# Designing a minibinder for a head decoration protein

The target is a head decoration protein from Alphaproteobacteria, or possibly one domain of it. The site combines a mainly helical surface with a strand at the end of the chain.

Target: MSTMTERARDLEVVLSEANGYRSRDTITIAAGAGDLDAGTVLGQVSSSKEYVPADPDAVDGSEVAAAVLLYRTDASVNSAKAVALVRDAEVKKPVLIFGAGFTTDELKTTAQLQLINIGIIPR

Starting minibinder: SYEELEEFYERWERRERELERKVRDHFSNMGPDSKGYHKELAKLEKEYKEVQAMLEELRRREEELERQQ

This is the structural model for those sequences.
């Protein structure tokens, strides 16, 4: 009984995904990115290939939504390996988490279209 | 009725798939510096919100019919 509660919270964002978990990848969350909740929308820094919370004001590549975090991951001090959706999945729209830079509904909508572009469909 | 809901689901699911294709085409064909990029993006965002609102309404109506059983 106890494992069902924890599993549901950690994977709450996933609605459906490609066979064999091909929608998932192991990524590196950059050092200092914070203690991130499952469901966080991530962007990838082009130079390092590391992920941080997507930031629409960034100019380093992380302004483009590129993944959705599947498990709570603490990278507040050190970088961390994490599992994220990076392609071909459906996610529950209400449980997506947008960082502080998403100050308008339009910014959040743009990020959702960016996810659609890589095959991650918010529903 | 269930028959009416099924017809609406089919129509809006088709619109959703068409929108997904339009979104991919937009990002493939236009960069942020391209003429008309922001105008086309705003159009897609409006259409996205319309499709999502209708799909949410259909889910709510389906739940209502199930509750009445």
């Amino acid at each position: 009984m106890s494992t069902m509660t924890e599993r549901a919270r950690d994977l709450e964002v996933v609605l459906s995904e490609a066979n064999g978990y091909r929608s998932r990848d192991t990524i590196t969350i950059a050092a200092g990115a914070g203690d991130l909740d499952a469901g966080t929308v991530l962007g990838q820094v082009s130079s390092s290939k590391e992920y941080v919370p997507a930031d629409p004001d960034a100019v380093d590549g992380s302004e483009v939504a590129a993944a959705v975090l599947l498990y709570r991951t603490d990278a507040s001090v050190n970088s961390a390996k994490a599992v994220a959706l990076v392609r071909d999945a459906e996610v529950k729209k209400p449980v997506l988490i947008f960082g502080a830079g998403f100050t308008t509904d339009e910014l959040k909508t743009t990020a959702q279209l960016q996810l659609i572009n890589i095959g991650i469909i918010p529903r | 009725s269930y028959e009416e809901l099924e017809e609406f689901y089919e129509r809006w699911e088709r619109r959703e798939r068409e929108l997904e294709r339009k979104v991919r085409d937009h990002f493939s064909n236009m960069g942020p510096d391209s003429k008309g990029y922001h105008k086309e993006l705003a159009k897609l965002e409006k259409e996205y919100k319309e499709v999502q609102a209708m799909l949410e309404e259909l889910r709510r109506r389906e739940e209502e019919l199930e509750r009445q059983q």

Two binder helices face target residues Asp105 to Asn117 and Ile121 to Arg123, with target Lys93 nearby. All structures and binding outcomes here are computed, not measured. Each candidate makes one swap in the binder and is compared with the parent sequence, the best design so far.

## 1. Glu45Phe

Problem: Can an aromatic ring replace Glu45 on the binder's second helix?

Solution: The calculation rates Glu45Phe about level with the parent sequence, which stays. Glutamate packs against target Thr109, Thr110 and Leu113 and hydrogen-bonds to Thr110. Phenylalanine loses the bond but also reaches Glu106, perhaps an even trade.

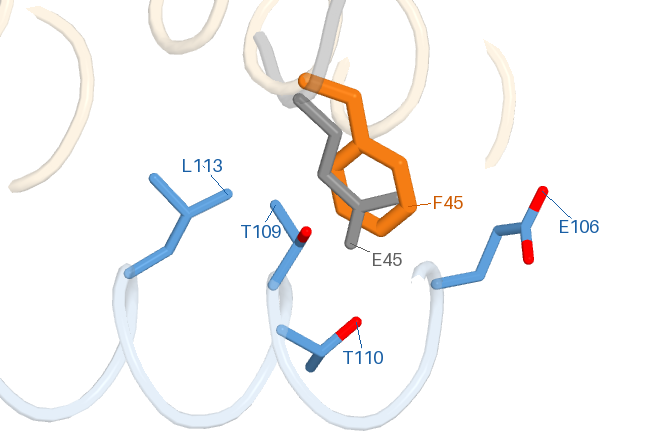
Glu45Phe beside target Glu106, Thr109, Thr110 and Leu113, with the old side chain gray, the new one orange and target residues blue. The close-ups each come from a single predicted structure, whose polar contacts are dashed; only those that persist from model to model count as bonds in the text.

## 2. Tyr48His

Problem: What does a smaller ring do at binder Tyr48, on the same helix?

Solution: Tyr48His is disfavored by the calculation. Tyrosine covers target Thr109, Gln112, Leu113 and Ile116 and hydrogen-bonds to Gln112. Histidine keeps that bond but packs only against Leu113. The lost coverage probably outweighs contacts gained elsewhere with target Pro122 and Arg123.

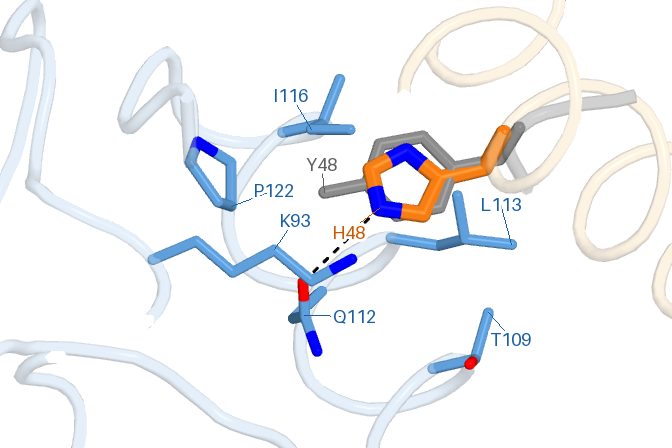
Tyr48His with target Thr109, Gln112, Leu113 and Ile116.

## 3. Arg24Thr

Problem: How does threonine fare at Arg24, on the binder's first helix?

Solution: The calculation disfavors Arg24Thr. Arginine rests against target Asn117, whereas threonine only grazes Ile116 and Asn117, suggesting that it is too short.

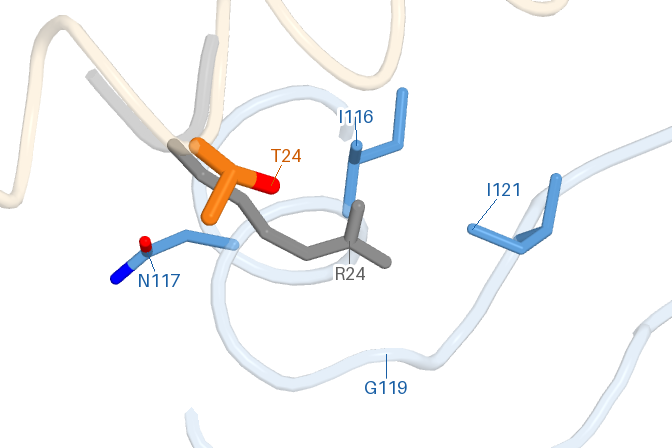
Arg24Thr near target Ile116 and Asn117.

## 4. Tyr48Met

Problem: Can a flexible hydrophobic side chain stand in for binder Tyr48?

Solution: Tyr48Met is strongly disfavored, and no reliable binding arrangement is predicted. Methionine offers neither a flat ring nor a good hydrogen-bonding group for target Gln112, which may explain the result.

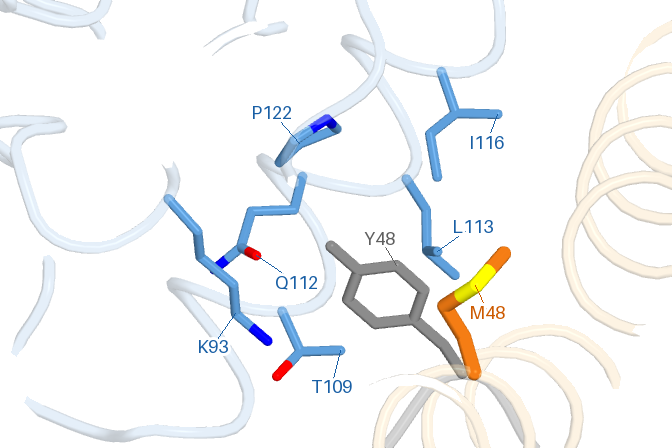
Tyr48Met laid onto the earlier design's pose, near target Gln112, Leu113 and Ile116.

## 5. Phe27Ala

Problem: What happens when Phe27, on the binder's first helix, shrinks to alanine?

Solution: The calculation strongly disfavors Phe27Ala and cannot place the binder with confidence. Phenylalanine lies across target Leu113, Gln114 and Asn117, a patch that a methyl group presumably leaves exposed.

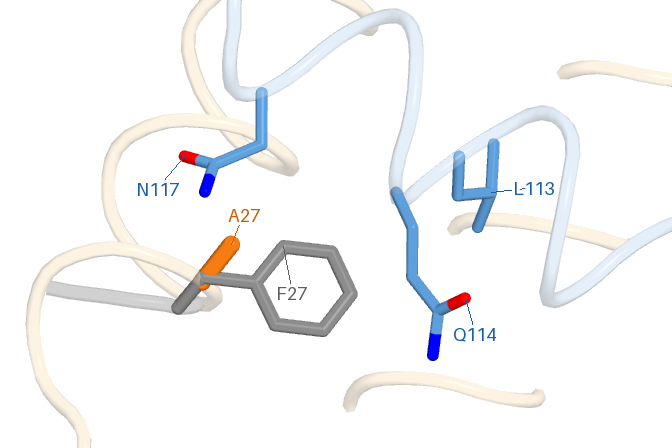
Phe27Ala laid onto the earlier design's pose, beside target Leu113, Gln114 and Asn117.

## 6. Lys49Glu

Problem: What follows from reversing the charge at Lys49, on the binder's second helix?

Solution: Lys49Glu is disfavored. Lysine's salt bridge with target Asp105 gives way to packing and a hydrogen bond with Thr109. A negative charge likely sits poorly near the acidic Asp105 and Glu106.

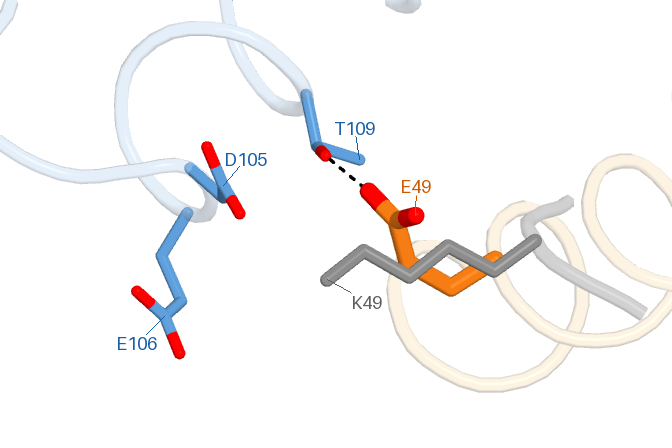
Lys49Glu with target Asp105, Glu106 and Thr109.

## 7. Arg24His

Problem: How does histidine compare with arginine at binder position 24?

Solution: Arg24His is favored by the calculation and becomes the parent sequence. Simple packing against target Asn117 turns into a hydrogen bond, so the ring seems to present a polar atom at a distance threonine does not. Binder Trp12 and Glu16 also settle against target Arg123, and binder Gln52 bonds to the backbone of target Pro122.

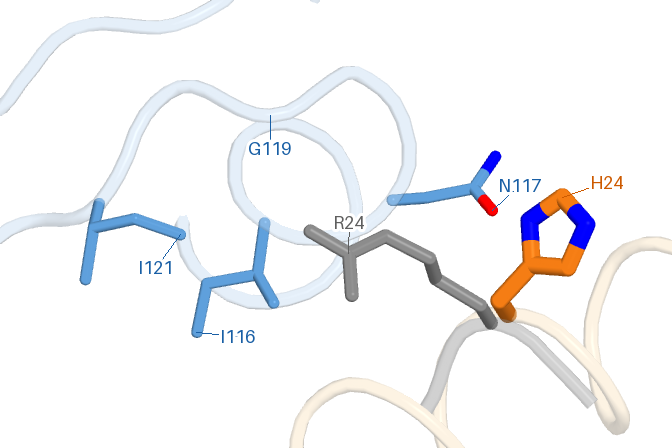
Arg24His near target Ile116 and Asn117.

## 8. Phe27Leu

Problem: Can leucine take over from binder Phe27?

Solution: Phe27Leu is strongly disfavored, with no dependable pose. Leucine is hydrophobic, but its branched shape probably cannot cover target Leu113, Gln114 and Asn117 as a ring does.

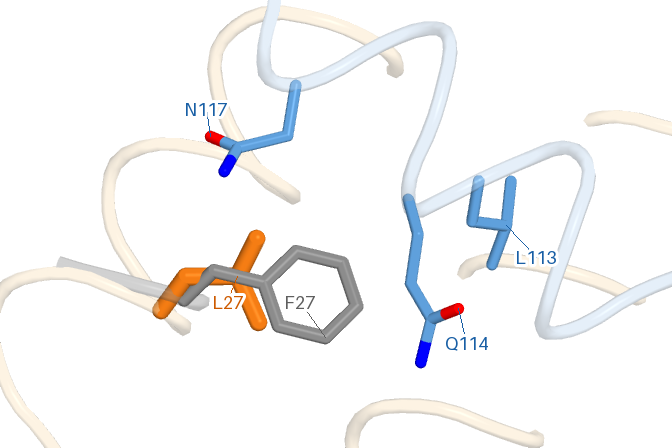
Phe27Leu laid onto the earlier design's pose, beside target Leu113, Gln114 and Asn117.

## 9. Leu44Glu

Problem: What does a charge do at Leu44, on the binder's second helix?

Solution: The calculation strongly disfavors Leu44Glu and leaves the pose uncertain. Leucine only brushes target Leu113, too little to explain this. Glutamate might disturb packing between the binder's helices or bury a charge.

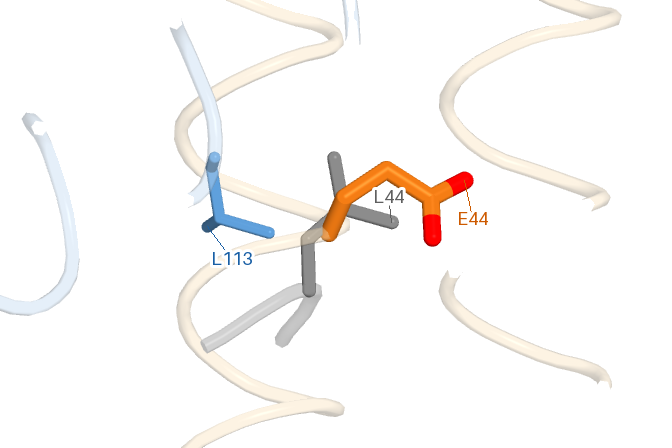
Leu44Glu near target Leu113.

## 10. Glu45Arg

Problem: What follows from reversing the charge at binder Glu45?

Solution: The calculation favors Glu45Arg, which joins His24 in the parent sequence. Arginine keeps the hydrogen bond to target Thr110 and the packing on Thr109, while exchanging Leu113 for Glu106. A long, positive side chain plausibly suits this acidic end of the site, although no salt bridge is modelled for it. Binder Gln52 loses its bond to target Pro122.

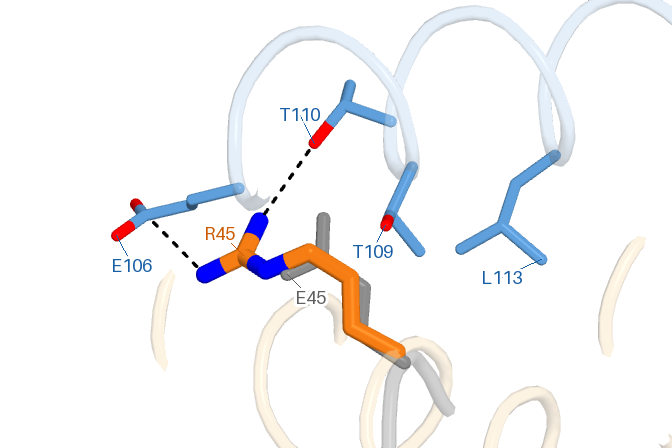
Glu45Arg with target Glu106, Thr109, Thr110 and Leu113.

## 11. Phe27Leu alongside Arg45

Problem: How does leucine at binder position 27 fare in the updated parent sequence?

Solution: Phe27Leu is again strongly disfavored. This time a pose emerges, in which leucine touches target Leu113 and Asn117 but misses Gln114. A new hydrogen bond from binder Ser28 to target Asn117 apparently cannot make up for the ring.

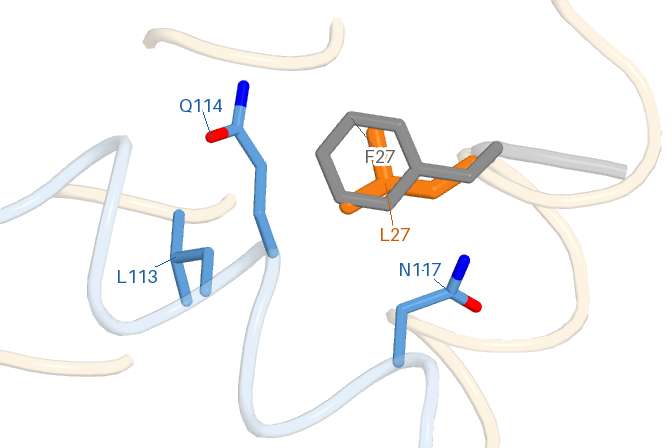
Phe27Leu with target Leu113, Gln114 and Asn117.

## 12. Val51Ile

Problem: What does an extra carbon do at Val51, on the binder's second helix?

Solution: Val51Ile is disfavored by the calculation. Neither residue contacts the target consistently, so the effect is probably indirect. Binder Trp12, Glu16 and Leu55 stop packing against target Arg123, hinting at shifted helices.

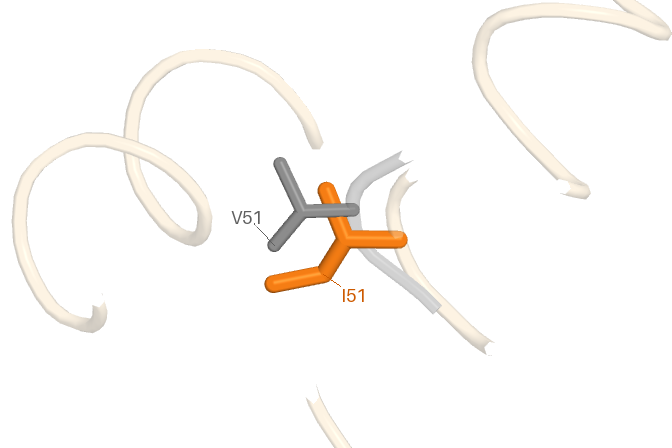
Val51Ile, with no target residue close enough to be drawn.

## 13. Val23Ile

Problem: What does the same swap do at Val23, on the binder's first helix?

Solution: The calculation strongly disfavors Val23Ile. Both residues touch target Leu113, Ile116 and Asn117, but binder Trp12, Glu16 and Leu55 again lose their packing on target Arg123. The added bulk may tilt the binder out of a snug fit.

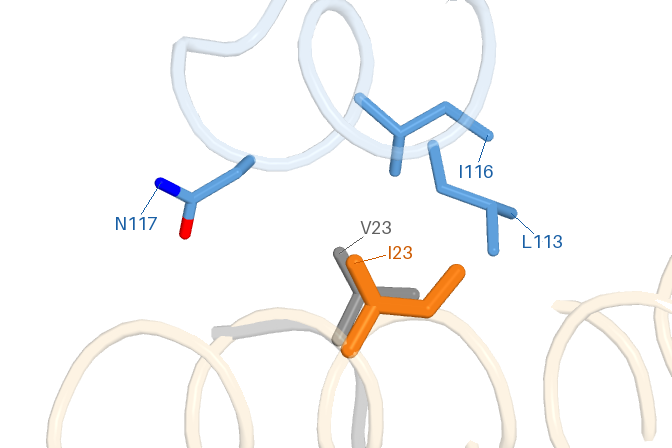
Val23Ile with target Leu113, Ile116 and Asn117.

## 14. Tyr48Trp

Problem: How does a larger ring fare at binder position 48?

Solution: Tyr48Trp is neither clearly favored nor disfavored, so tyrosine stays. Tryptophan preserves the hydrogen bond to target Gln112 and covers Leu113 and Ile116, trading packing on Thr109 and Gln112 for Pro122. Given the histidine and methionine results, a broad ring with a hydrogen-bond donor appears to be what matters.

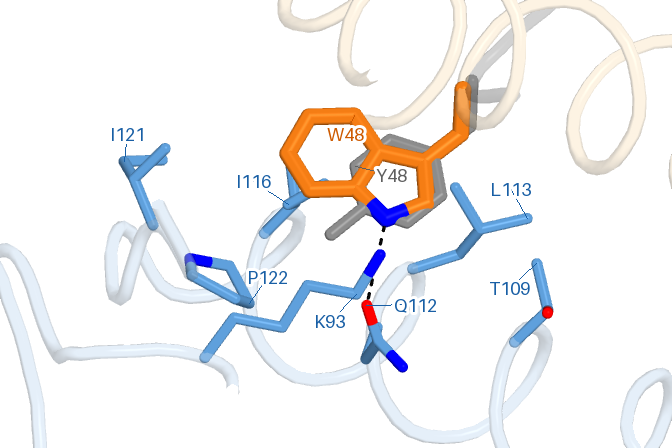
Tyr48Trp with target Thr109, Gln112, Leu113, Ile116 and Pro122.

## 15. Arg45Asn

Problem: Can a short, neutral amide replace binder Arg45?

Solution: Arg45Asn is disfavored. Asparagine still packs against target Thr109 and bonds to Thr110, but no longer reaches Glu106. The bond alone seems insufficient without arginine's length or charge.

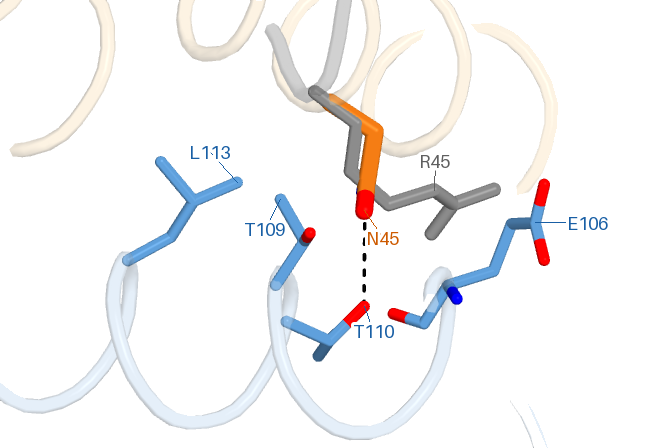
Arg45Asn with target Glu106, Thr109 and Thr110.

## 16. Phe27Tyr

Problem: What does adding a hydroxyl to binder Phe27 do?

Solution: Phe27Tyr is strongly disfavored by the calculation, and no trustworthy pose results. The hydroxyl may be crowded or buried without a partner where phenylalanine meets target Leu113, Gln114 and Asn117.

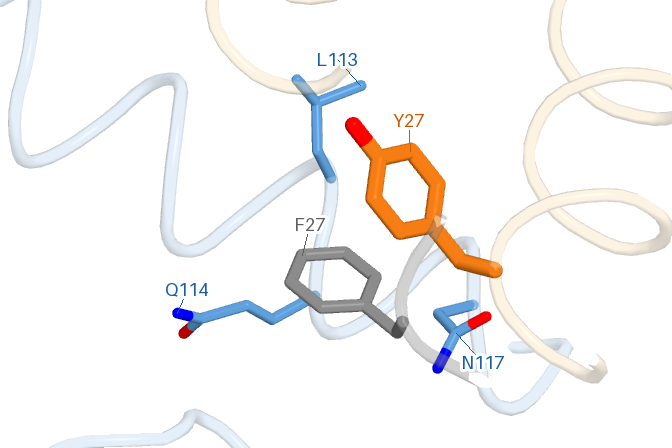
Phe27Tyr beside target Leu113, Gln114 and Asn117.

## 17. Arg45Ile

Problem: How does a branched hydrophobic residue fare at binder position 45?

Solution: The calculation disfavors Arg45Ile. Isoleucine retains only the packing on target Thr109, losing both Glu106 and the Thr110 hydrogen bond. Of the residues tried here, only arginine combines those features, which may explain its lead.

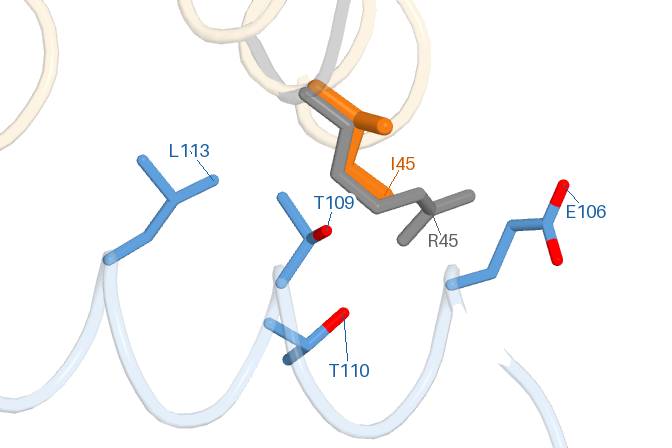
Arg45Ile with target Glu106, Thr109 and Thr110.

## What this target wants from a binder

The best design carries Arg24His and Glu45Arg. The calculation strongly favors it over the start and predicts its interface with confidence.

Final minibinder: SYEELEEFYERWERRERELERKVHDHFSNMGPDSKGYHKELAKLRKEYKEVQAMLEELRRREEELERQQ

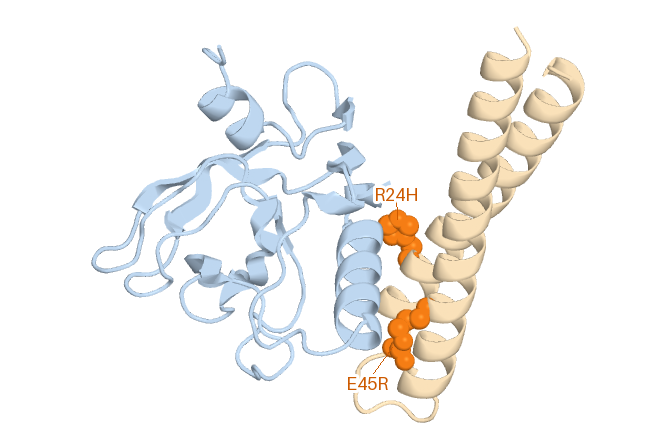
The final complex, with the target pale blue, the binder pale orange and the side chains that differ from the start as orange spheres.

Around target Leu113, Ile116 and Asn117, the predictions favor closely fitted binder side chains: valine at 23, phenylalanine at 27, and a histidine at 24 that hydrogen-bonds to Asn117. Position 48 does best with tyrosine or tryptophan, covering hydrophobic surface while bonding to target Gln112.

Toward target Asp105 and Glu106, they favor long, positive side chains at binder positions 45 and 49. At the strand, binder Glu20 packs against target Ile116 and Ile121, while binder Trp12, Glu16 and Leu55 gather around target Arg123, with Glu16 forming a salt bridge. Those binder positions were not varied, so their importance is inferred from contacts.

The predictions argue against alanine, leucine or tyrosine at 27, histidine or methionine at 48, short side chains at 24 or 45, glutamate at 44 or 49, and extra bulk at 23 or 51. Even a residue with little or no target contact can change predicted binding.